# Shaping a minibinder against Hfq

Our target was Hfq, a bacterial RNA-binding protein known for helping small regulatory RNAs pair with messenger RNAs.

Target sequence: MSKKINIQDVFLNHLRKKRIPMTVYLVNGVKIEGVIKGFDNFVIIMKDESQKMIYKHAISTIEPSEEILELEMN

The binder was a helical miniprotein of 72 residues.

Starting design: SREKQREIADLFREKIAELERAARNNPRASAQVEELSRAVEEWAGQRSPAEPGGVSLKTLFRLLFVSLALLN

The two are predicted to dock like this:
């Protein structure tokens, strides 16, 4: 077995699979809205009308637009 | 389900242990991680993950990302 499941990836994968809109708040005070399209260890790809690549270290917080009632573990 | 709730709580606990070690010499981050830990235990003890008036998953993830940002 190669990689251990972590809670951050579970969260991001849930938002991606369910296409839940979210707001990403950057440490410089900028906020970006959209749906997550993909991610890896360093970046998140979001889309509203255009695609944006956001470095994870620039993120202050992530706010989904909906309550999260359950998470998929796979 | 309650089984899935327990599994999620365990994943948070694993991450919190990592964050506690990373925050050892950072009092602000340590306090934030402690708040996250308390919220996780409250959430894990709820009858359901979406119990009205209880801790929500959104709150847990907000606290997690605040902790990560303080350690970044």

Let me show you around the site. On Hfq, a helix supplied I7, Q8, F11 and L12, and a strand ran from S60 to P64. Beyond the strand lay a loop with I68, L71 and M73. The binder met this surface mainly with its first and third helices.

Every structure and outcome here came from a computer prediction, and none from a laboratory measurement. In each trial, a script made one mutation in the best design so far, which I'll call the running best.

## Trial 1: I8Y

The binder with I8Y was predicted to underperform the running best, at this point the starting design. On the binder's first helix, I8 had rested against target L71 and M73. With tyrosine there, the model could not place the binder reliably, so we have no new contacts to inspect. A large ring with a polar tip may have been a poor fit for this greasy patch. Isoleucine stayed.

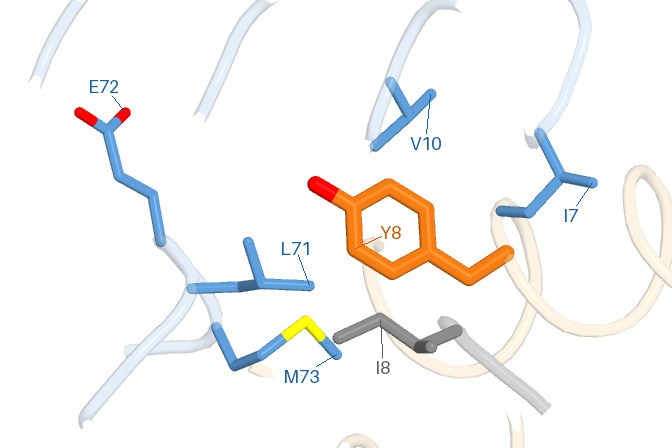
I8Y near target L71 and M73, with the old side chain in gray, the new one in orange and the target's residues in blue. These views use one predicted model apiece and draw its polar contacts as dashes; only those that persist from model to model count as bonds in the text.

## Trial 2: F65W

With F65W, the modelled interaction was reinforced. On the binder's third helix, F65 had touched target F11 and I62. Tryptophan kept both and reached target I59 and T61 as well, while binder F61 picked up target I68. The larger ring probably filled more of the space between Hfq's helix and strand. We carried W65 forward.

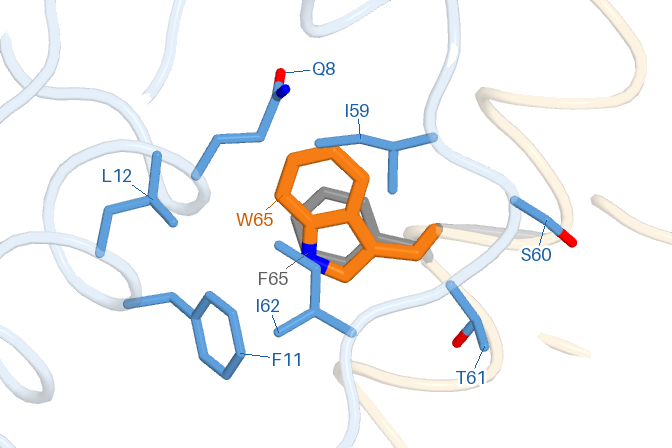
F65W among target F11, I59, T61 and I62.

## Trial 3: K58F

Against the running best, the K58F variant lost heavily on predicted affinity. Look at what binder K58, also on the third helix, had been doing. It formed a salt bridge with target E63, donated a hydrogen bond to the backbone of target P64, and lay along target E67 and I68.

Phenylalanine only leaned against target E63 and P64. Its ring cannot donate such a hydrogen bond, which probably made it a poor partner for this polar stretch. Lysine remained.

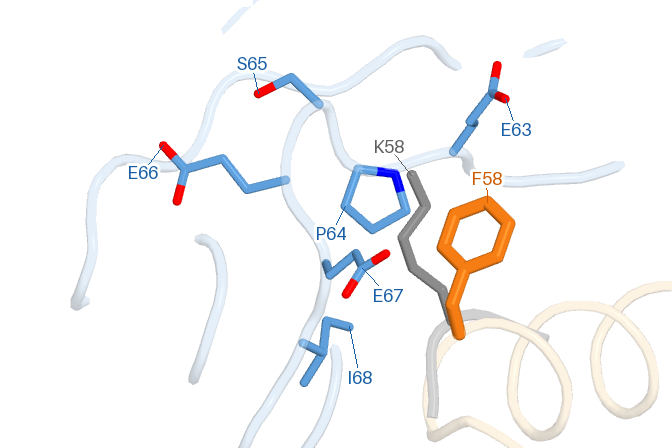
K58F beside target E63, P64, E67 and I68.

## Trial 4: L57I

The binder with L57I was predicted to fall short of the running best. Leucine and isoleucine at this third-helix position both touched target I68 and L71, but binder F61 lost its contact with target I68. Isoleucine branches closer to the backbone, and that difference in shape may have unsettled the neighboring packing. We kept leucine.

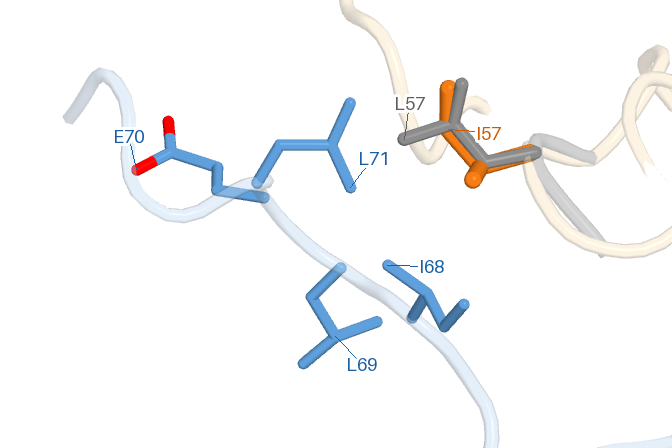
L57I next to target I68 and L71.

## Trial 5: R62L

R62L severely undermined the predicted interaction. In the running best, this third-helix arginine only grazed target T61 and E63, yet the leucine variant yielded no trustworthy arrangement of the complex. Such light contacts don't explain so large a loss. Binder R62 had formed a salt bridge with target E63 in the starting design, so perhaps a positive charge still mattered here. Arginine stayed in place.

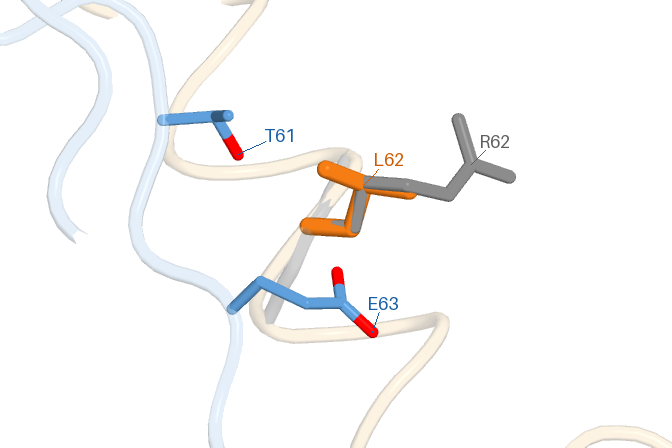
R62L near target T61 and E63, with the variant laid onto the earlier design's pose.

## Trial 6: F61V

Set against the running best, the F61V variant lost on computed affinity. From the third helix, binder F61 had spanned target I7, F11, I68 and L71, linking Hfq's helix to its loop. Valine reached only target F11, and a new contact between binder L57 and target E70 did not make up the difference. Valine was probably too short to fill this hydrophobic pocket, and it was dropped.

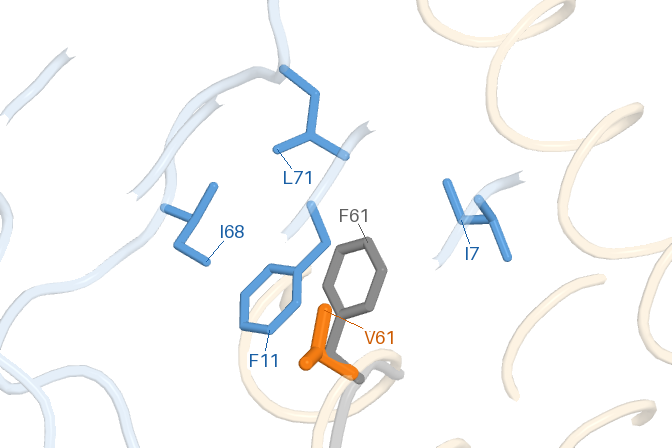
F61V among target I7, F11, I68 and L71.

## Trial 7: L68N

The binder with L68N was expected to outbind the running best. Near the end of the third helix, binder L68 had pressed against target Q8, whereas asparagine merely brushed it.

The interesting changes came elsewhere. Binder L64 and W65 both gained contact with target Q8, and binder K58 gained a backbone hydrogen bond with target E67, although binder N72 let go of target H57. My reading is that a smaller, polar side chain let the helix settle differently around Q8. N68 joined W65 in the running best.

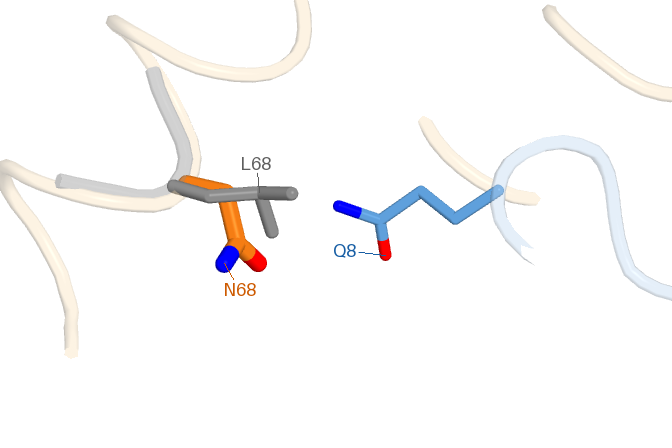
L68N beside target Q8.

## Trial 8: K58N

K58N left the modelled interaction essentially undisturbed. Asparagine gave up lysine's salt bridge with target E63 and its hydrogen bond to target P64, and binder F61 lost touch with target I68. In exchange, the new amide hydrogen-bonded to the backbone of target E66 and I68 while staying against target E67.

Put this beside the phenylalanine result, and it suggests that the position needed polar bonding more than a charge as such. With no clear gain, lysine stayed.

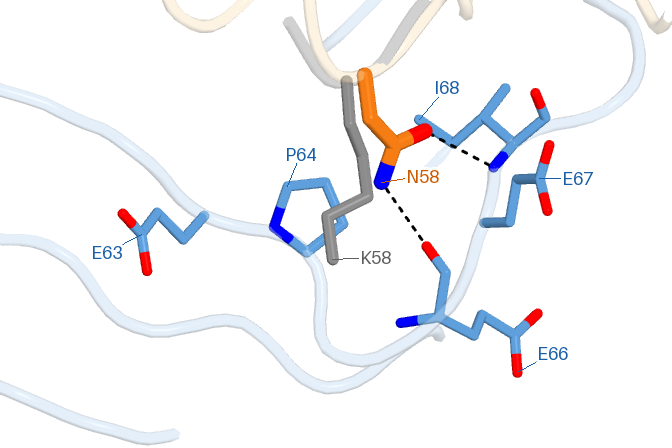
K58N alongside target E63, P64, E66, E67 and I68.

## Trial 9: F61K

Compared with the running best, the F61K variant lost badly on predicted affinity. Phenylalanine had nestled among target I7, F11, I68 and L71, and with lysine the model found no dependable binding mode. Burying a charge among nonpolar side chains is costly, which is the likely reason. The mutation was discarded.

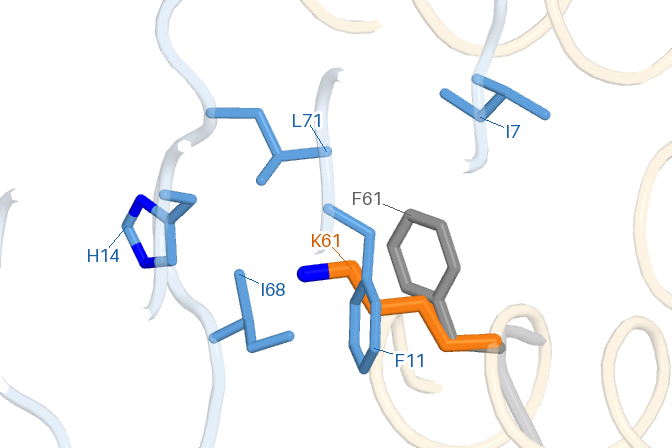
F61K near target I7, F11, I68 and L71, with the variant overlaid on the earlier design's pose.

## Trial 10: F61W

The binder with F61W was predicted to underperform the running best by a wide margin. Tryptophan kept target F11 but left I7, I68 and L71. It turned instead to target L12, I62 and P64, and hydrogen-bonded to the backbone of I62.

The neighbors were affected too. Binder F12 and L57 gained contact with target F11, but binder W65 lost target Q8 and F11, and binder K58 lost its backbone hydrogen bond with target E67. The bigger ring seems to have outgrown phenylalanine's pocket and intruded on the space W65 used. We held on to F61.

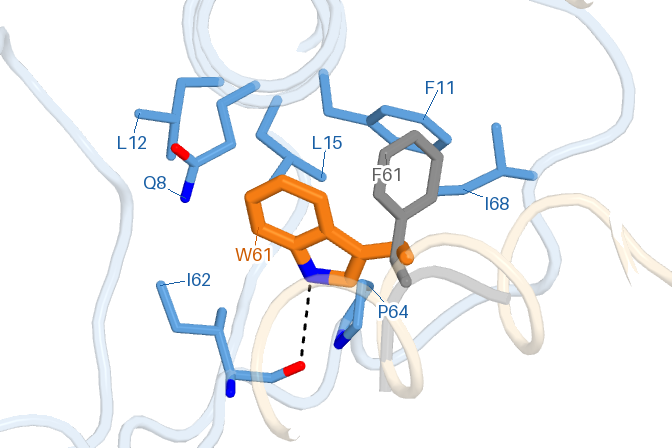
F61W among target F11, L12, I62, P64 and I68.

## Trial 11: E7Q

With E7Q, the computed interaction was about the same. On the binder's first helix, glutamate and glutamine alike only skimmed target M73. The charge apparently counted for little at this edge of the interface, and the running best kept E7.

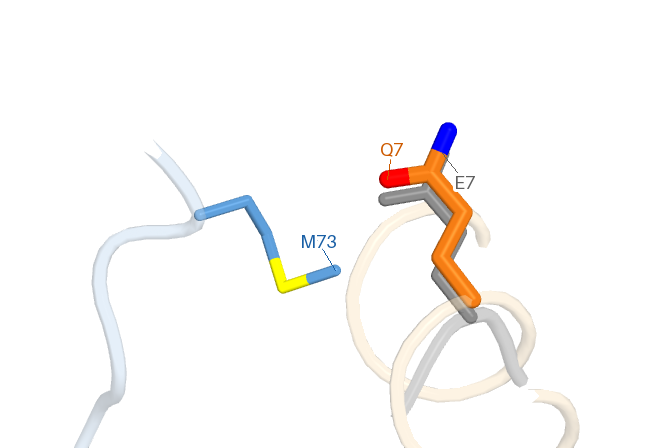
E7Q next to target M73.

## Trial 12: L11V

Against the running best, the L11V variant won on predicted affinity. On the first helix, valine touched the same target residues as leucine had: I5, I7 and M73. Meanwhile, binder E14 lost its salt bridge with target K4, and binder K15 lost a hydrogen bond to target Q8.

Those contacts don't account for a gain. The shorter side chain may have fitted the hydrophobic patch more comfortably, but that is a guess. We carried V11 forward with W65 and N68.

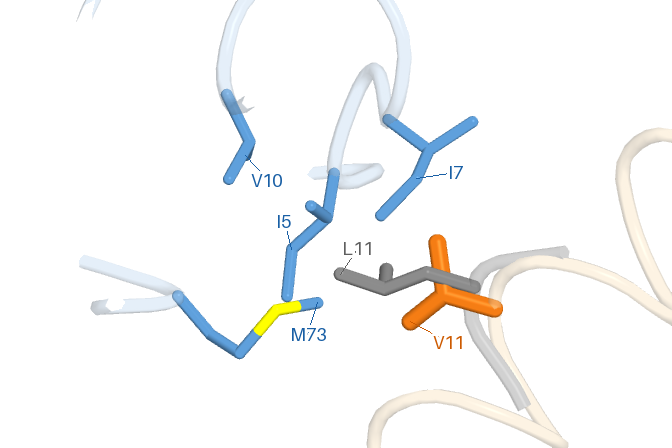
L11V among target I5, I7 and M73.

## Trial 13: K58R

The binder with K58R was predicted to roughly match the running best. Arginine preserved the salt bridge with target E63 and the contacts with target P64 and E67. It traded lysine's hydrogen bond to P64 for a backbone hydrogen bond with E67. Once again, a different hydrogen-bond donor seemed to serve about as well, and lysine was retained.

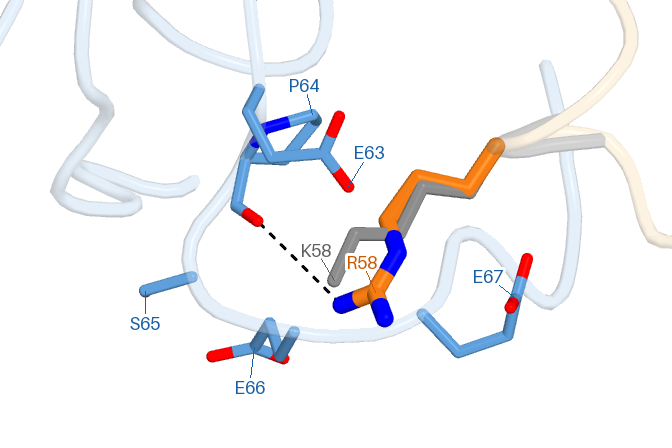
K58R beside target E63, P64 and E67.

## Trial 14: N68L

N68L sharply weakened the modelled interaction. This restored the original leucine, now in a binder carrying V11. Either side chain made only glancing contact with target Q8. With leucine, however, binder L64 and W65 both lost Q8, and binder R62 lost a backbone hydrogen bond with target T61.

The contacts with Q8 mirrored trial 7, supporting the idea that position 68 acted through its neighbors. Asparagine stayed.

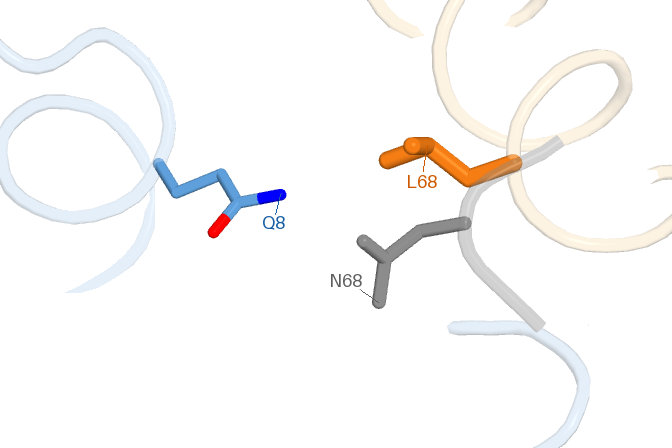
N68L next to target Q8.

## Trial 15: W65F

Relative to the running best, the W65F variant lost on expected affinity. By now, binder W65 was touching target Q8, F11, L12, I59, T61 and I62. Phenylalanine held F11, T61 and I62 but missed the others. As in trial 2, the broader ring appeared to cover this surface better, so we kept tryptophan.

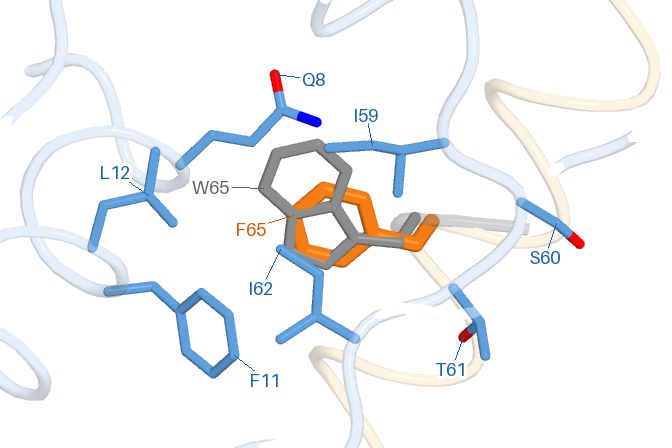
W65F among target Q8, F11, L12, I59, T61 and I62.

## Trial 16: L64S

The binder with L64S was predicted to bind less well than the running best. On the third helix, binder L64 had lain against target Q8, which serine could scarcely reach. Serine is also less inclined to form a helix, and either effect could have contributed. Leucine remained.

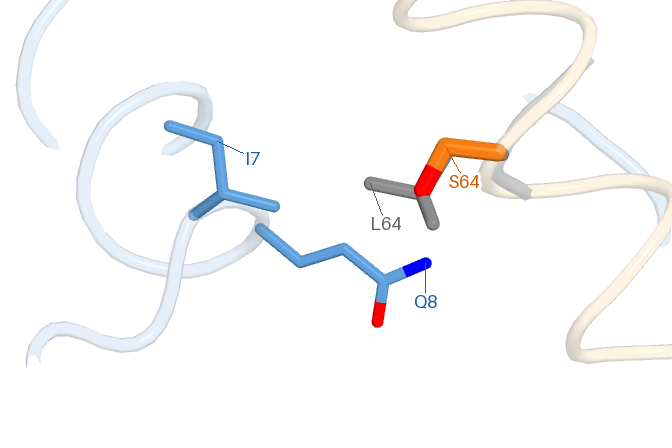
L64S near target I7 and Q8.

## What Hfq wanted from a binder

The best design overall came from trial 12 and combined F65W, L68N and L11V. It was predicted to bind far better than the starting design, with a confidently modelled interface.

Final design: SREKQREIADVFREKIAELERAARNNPRASAQVEELSRAVEEWAGQRSPAEPGGVSLKTLFRLLWVSNALLN

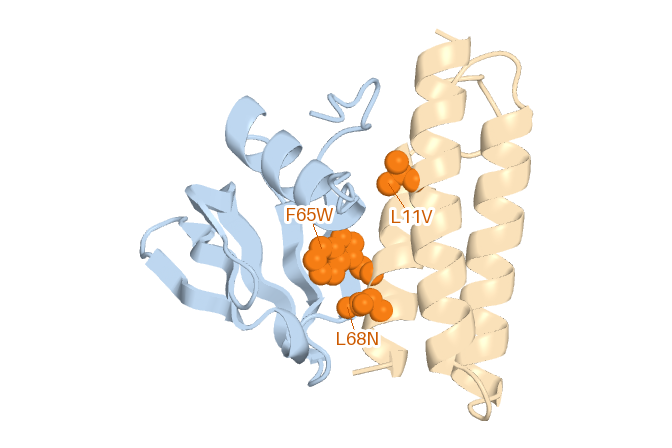
The whole final complex, with the target in pale blue, the binder in pale orange and the side chains that differ from the start as orange spheres.

So what should you take away? The predictions favored two aromatic anchors on the binder's third helix, each sized to its own site. Phenylalanine at 61 bridged target I7, F11, I68 and L71, where valine, lysine and tryptophan all fared worse. Tryptophan at 65 covered the surface between Hfq's helix and strand better than phenylalanine did.

Around those anchors, the predictions favored aliphatic side chains on the binder: isoleucine over tyrosine at 8, valine over leucine at 11, leucine over isoleucine at 57, and leucine over serine at 64.

Facing target E63 and the nearby backbone, binder position 58 did about equally well with lysine, arginine or asparagine. The predictions also preferred arginine at binder position 62 and asparagine at 68, though both made only light contact when tested. They argued against phenylalanine at 58 and leucine at 62 or 68, so keep those positions polar.